# Mutating a nanobody against SirA

The target is SirA, the sporulation inhibitor of replication protein from Paenisporosarcina cavernae.

Target sequence: MGLVREYIVIHVKEEYVPFIHGKENHIHELFTDTYSLKKEIPLEFMYVCKELYWEEFMNVVASQTQEDYVHFSINKPTIFMHHPIKGEANITIFDQFIHISCKGNAMLDLDIFSLLSKTSNTYFAFQKNSKSYGWLRPIKHFV

Starting nanobody, numbered sequentially rather than by an antibody scheme: DVQLVESGGGLVQPGGSLRLSCAASESISSFYLVAWYRQGPGEQRELVAVILRNGLELYADSVKGRFTISRDNAKNMVYLLMSNLRPEDTAVYYCNRDDGDPWGQGTQVTVSS

All structures and binding changes here are computed predictions, not laboratory measurements.

## Candidate 1: L33R

Binder L33, in CDR1, rests against target Y47. Would L33R make a stronger or a weaker binder?

Prediction: Much weaker, it seems. No reliable binding pose emerges, perhaps because a long, charged arginine suits this aromatic surface poorly. The starting design remains the current lead.

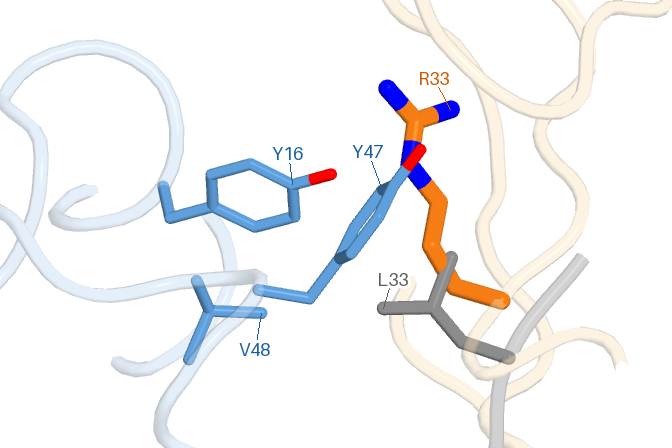
L33R with target Y16, Y47 and V48, showing the old side chain in gray, the new one in orange and target residues in blue. These views use one predicted model apiece and draw its polar contacts as dashes; some don't hold up in repeat predictions, and the text doesn't count them.

## Candidate 2: D98F+D99Y

In the binder's CDR3, D98 grazes target Y47, while D99 has no consistent partner. Which direction does binding move with D98F+D99Y?

Prediction: Sharply downward, so both mutations are dropped. The binder's placement becomes uncertain, leaving no way to tell which swap of an acid for an aromatic ring does the harm.

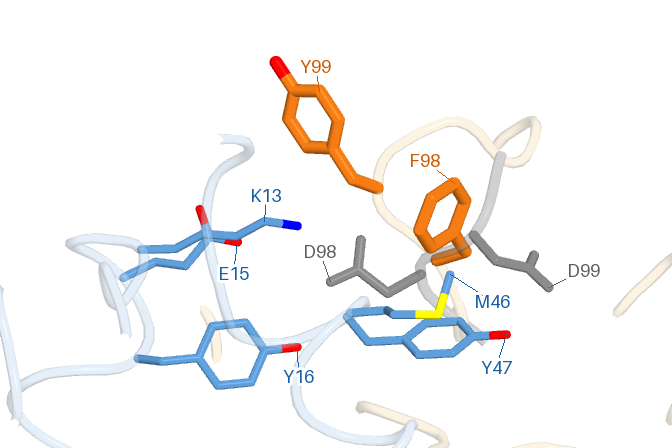
D98F+D99Y with target K13, E15, Y16, M46 and Y47.

## Candidate 3: L58A

Binder L58, in CDR2, lies against target F19 and K23. If L58A goes into the binder, is the complex more or less stable?

Prediction: Far less stable, with no dependable pose. Alanine is probably too short to cover the ring of F19 and the hydrocarbon stem of K23. Leucine stays.

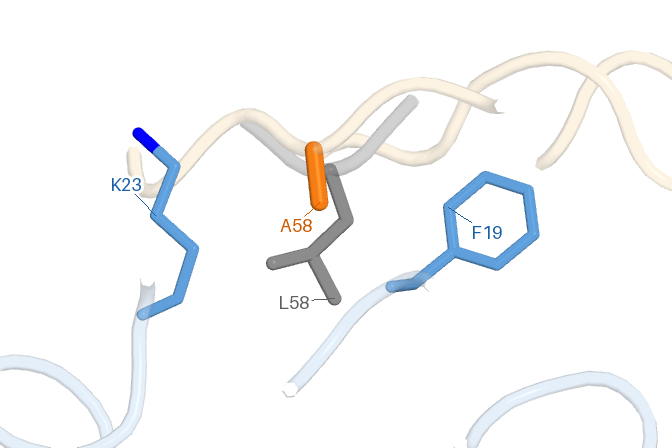
L58A with target F19 and K23.

## Candidate 4: L33F+E57Y

Binder L33 contacts target Y47, and E57 in CDR2 only brushes target K23. Is L33F+E57Y positive, negative or null for affinity?

Prediction: Strongly negative, most likely, and neither mutation is kept. The complex has no well-defined arrangement. Phenylalanine may crowd position 33, where the larger arginine also fares badly, but E57Y could share the blame.

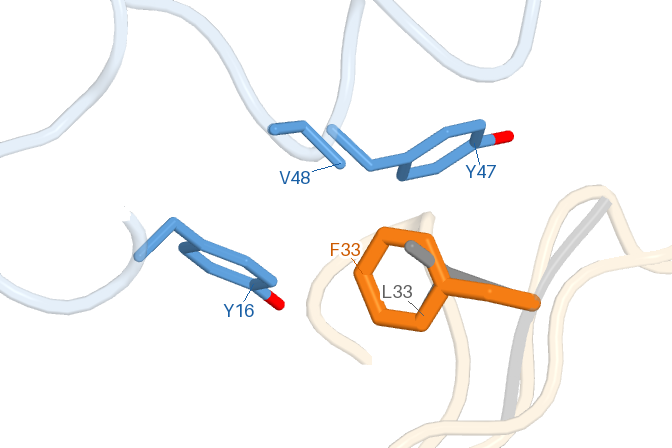
L33F, with the variant overlaid on the earlier design's pose, beside target Y16, Y47 and V48.

## Candidate 5: Y32F+R97M

Binder Y32, in CDR1, sits on the target's helical residues L43, E44 and Y47, while R97 in CDR3 just reaches Y47. Does Y32F+R97M outperform the current lead at binding?

Prediction: No, it underperforms and is set aside. Its contacts cannot be assigned with confidence. Losing the tyrosine hydroxyl, the arginine charge or both could be responsible.

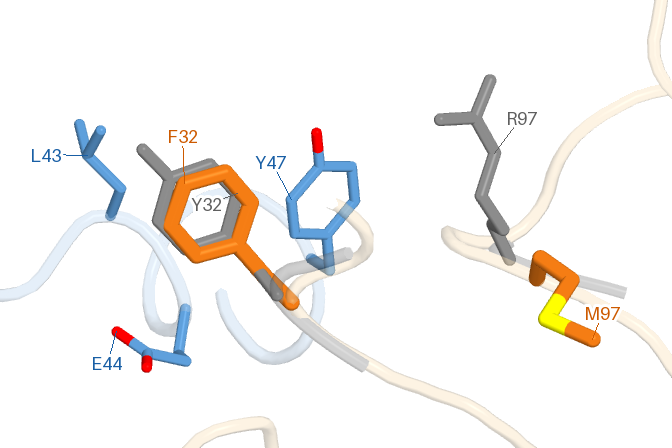
Y32F+R97M with target L43, E44 and Y47.

## Candidate 6: Y32N

Here binder Y32 alone changes, at its seat on target L43, E44 and Y47. Would Y32N strengthen the binder's grip?

Prediction: No, it greatly weakens the grip, and no convincing pose remains. A small, polar asparagine presumably cannot replace the broad ring lying along the helix. Tyrosine stays.

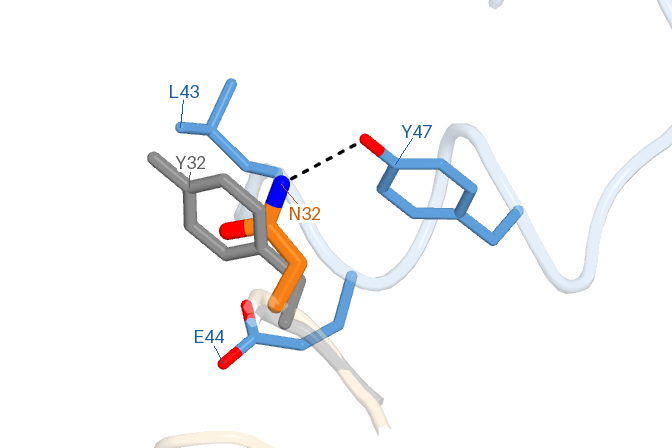
Y32N with target L43, E44 and Y47.

## Candidate 7: D99R

Binder D99 makes no lasting contact with the target. Would reversing its charge with D99R give a stronger or a weaker binder?

Prediction: Stronger, it seems. R99 now lies against target Y47, probably helped by its longer reach and a flat, positive tip suited to aromatic rings. In CDR2, binder L52 also gains contact with target E44, and binder N54 with target L30, suggesting a closer fit overall. This candidate becomes the current lead.

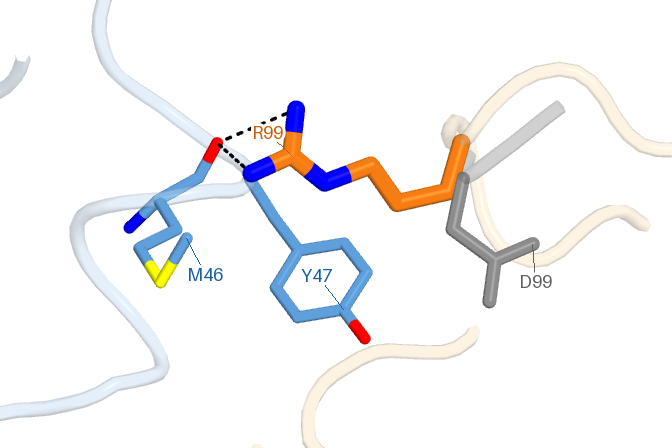
D99R with target M46 and Y47.

## Candidate 8: Y59R

Binder Y59, in CDR2, skims target F19. Which way does binding move with Y59R?

Prediction: Downward. R59 only grazes target P18 and F19, and binder N54 loses its contact with target L30. The tyrosine may help position CDR2, so its role could be indirect. The current lead is unchanged.

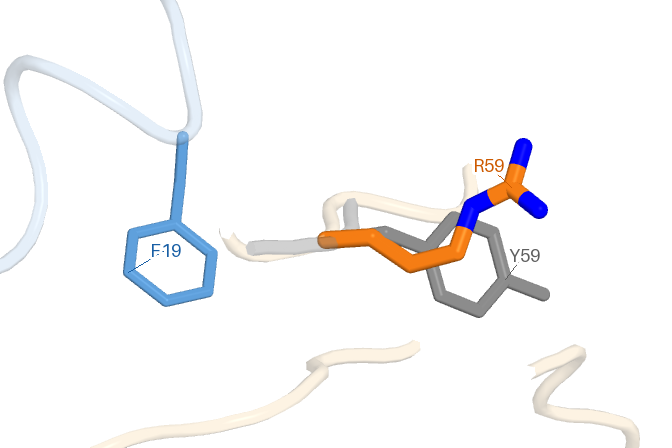
Y59R with target F19.

## Candidate 9: L56S

Binder L56, in CDR2, leans on H26 in a target helix. With L56S, is the complex more or less stable?

Prediction: Much less stable, and the binder cannot be placed reliably. Serine likely offers too little nonpolar surface to cover the histidine ring. The mutation is dropped.

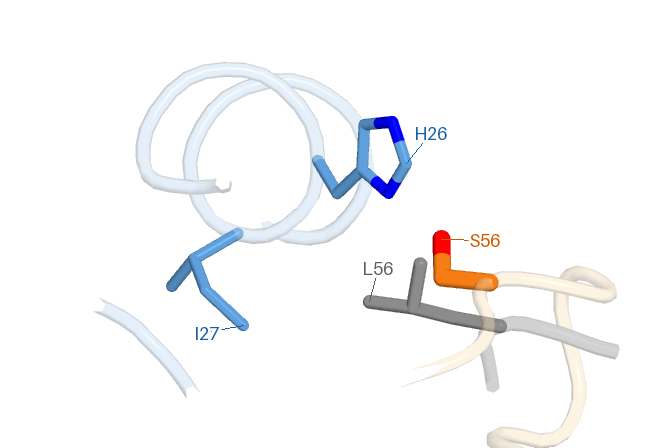
L56S with target H26 and I27.

## Candidate 10: L58A

In the current lead, which carries D99R, binder L58 still meets target F19 and K23. Does L58A rate as positive, negative or null for affinity in this setting?

Prediction: Strongly negative, most likely, again without a trustworthy pose. The gain from D99R apparently cannot offset the loss of this hydrophobic packing, and L58 is retained.

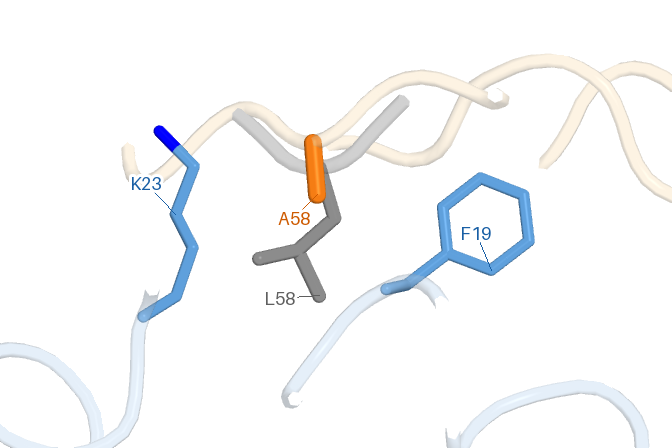
L58A with target F19 and K23.

## Candidate 11: L33V+G100D

Binder L33 now touches target Y16 as well as Y47, while G100 in CDR3 has no regular partner. Does L33V+G100D outperform the current lead?

Prediction: Yes, it outperforms, and both mutations are carried forward. V33 keeps Y47 but gives up Y16, and D100 lightly touches Y47. Binder R99 leaves Y47 for a salt bridge with target E15, which binder framework residue L47 now also contacts. The compact valine may fit more easily, or aspartate may reshape CDR3 and redirect R99. Neither mutation is tested alone, so the gain belongs to the pair.

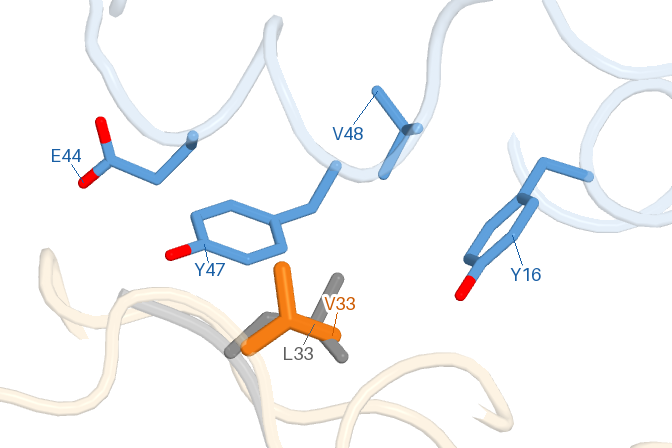
L33V with target Y16, E44, Y47 and V48.

## Candidate 12: L52G

Binder L52, in CDR2, presses against target E44. Would L52G tighten the binder's hold?

Prediction: No, it loosens the hold severely, leaving the pose unresolved. Glycine has no side chain to lay along the glutamate's stem, and it may also make the loop too flexible. Leucine stays.

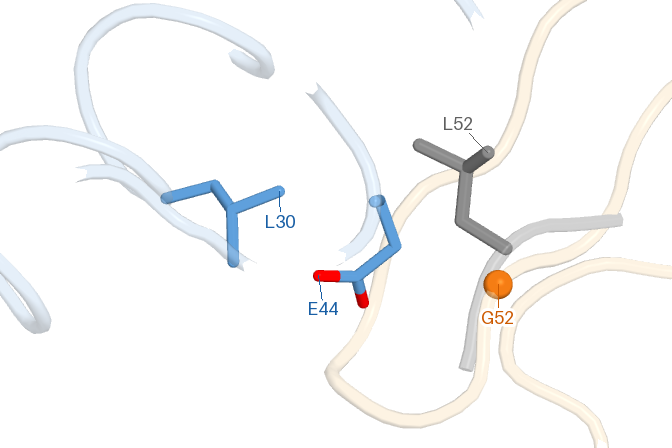
L52G with target L30 and E44.

## Candidate 13: I28L

Binder I28, in CDR1, has no persistent contact with the target. Would the I28L variant bind more strongly or more weakly?

Prediction: More strongly, it seems, making it the current lead. L28 also stays clear of the target, but binder R97 now settles against target Y47. A shift in loop packing is possible, though the contacts do not show how it would arise.

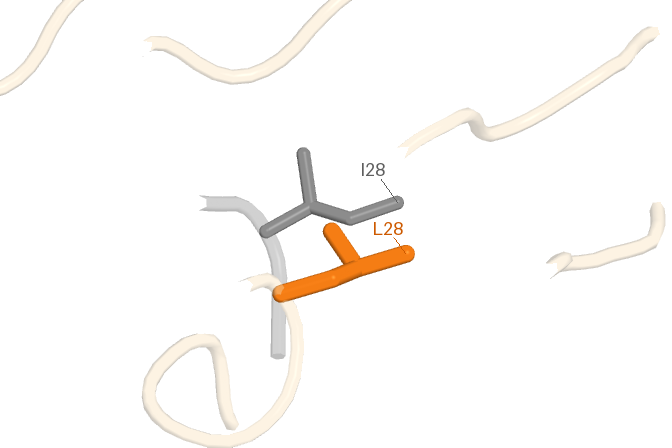
I28L, with no target residue close enough to be drawn.

## Candidate 14: R99L

Binder R99 lies against target E15 and forms a salt bridge with it. In which direction does R99L move binding?

Prediction: Steeply downward. L99 touches target K13 instead, and binder R97 loses its packing against target Y47. Leucine cannot pair with a negative charge, so the missing salt bridge is a likely cause. Arginine is kept.

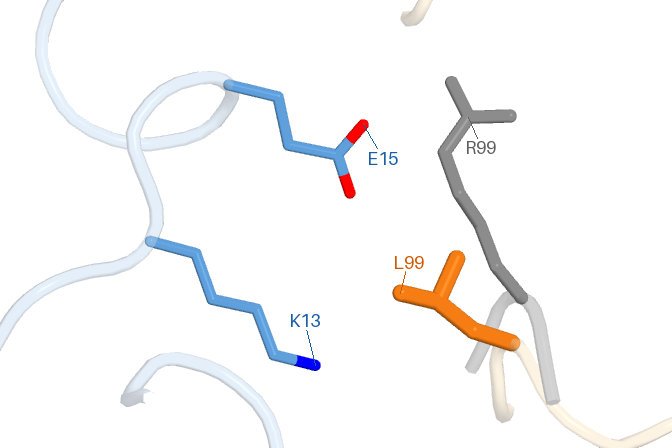
R99L with target K13 and E15.

## Candidate 15: N54E

Binder N54, in CDR2, rests on target L30. If N54E goes in, is the complex more or less stable?

Prediction: Far less stable, so the mutation is rejected. E54 still touches L30, and contacts alone do not explain the drop. A negative charge may be costly beside that nonpolar leucine, or it may be repelled by target E44.

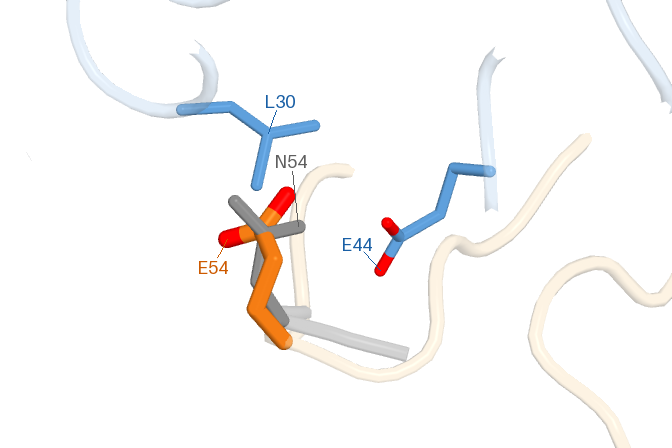
N54E with target L30 and E44.

## What SirA wants from a binder

The best design carries I28L+L33V+D99R+G100D. It is predicted to bind far better than the starting nanobody, and its interface is modelled with confidence.

Final sequence: DVQLVESGGGLVQPGGSLRLSCAASESLSSFYVVAWYRQGPGEQRELVAVILRNGLELYADSVKGRFTISRDNAKNMVYLLMSNLRPEDTAVYYCNRDRDDPWGQGTQVTVSS

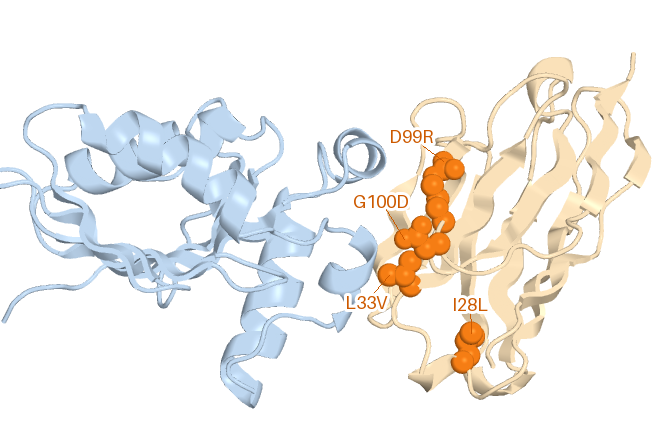
The final complex, with the target in pale blue, the binder in pale orange and side chains that differ from the start as orange spheres.

The predictions favor mostly nonpolar packing against the target's helices. In CDR1, they favor tyrosine at 32, covering target L43, E44 and Y47, and a modest aliphatic side chain at 33. In CDR2, they favor leucines at 52, 56 and 58, which meet target E44, H26 and the F19/K23 patch respectively, and neutral asparagine at 54 beside target L30. Binder L47, V50 and A60 add packing around target Y16 and F19, although no candidate varies them.

In CDR3, the predictions favor complementary charges: binder R99 pairs with target E15 and binder D98 with target K13, while binder R97 rests on target Y47. Leucine at binder position 28 seems to help indirectly, and D100 is supported only together with V33.

On the binder, the predictions argue against shrinking Y32 or the CDR2 leucines, placing arginine at 33 or 59, introducing glutamate at 54, or trading R99 for leucine. D98F+D99Y, L33F+E57Y and Y32F+R97M are disfavored as pairs, with the individual effects unknown.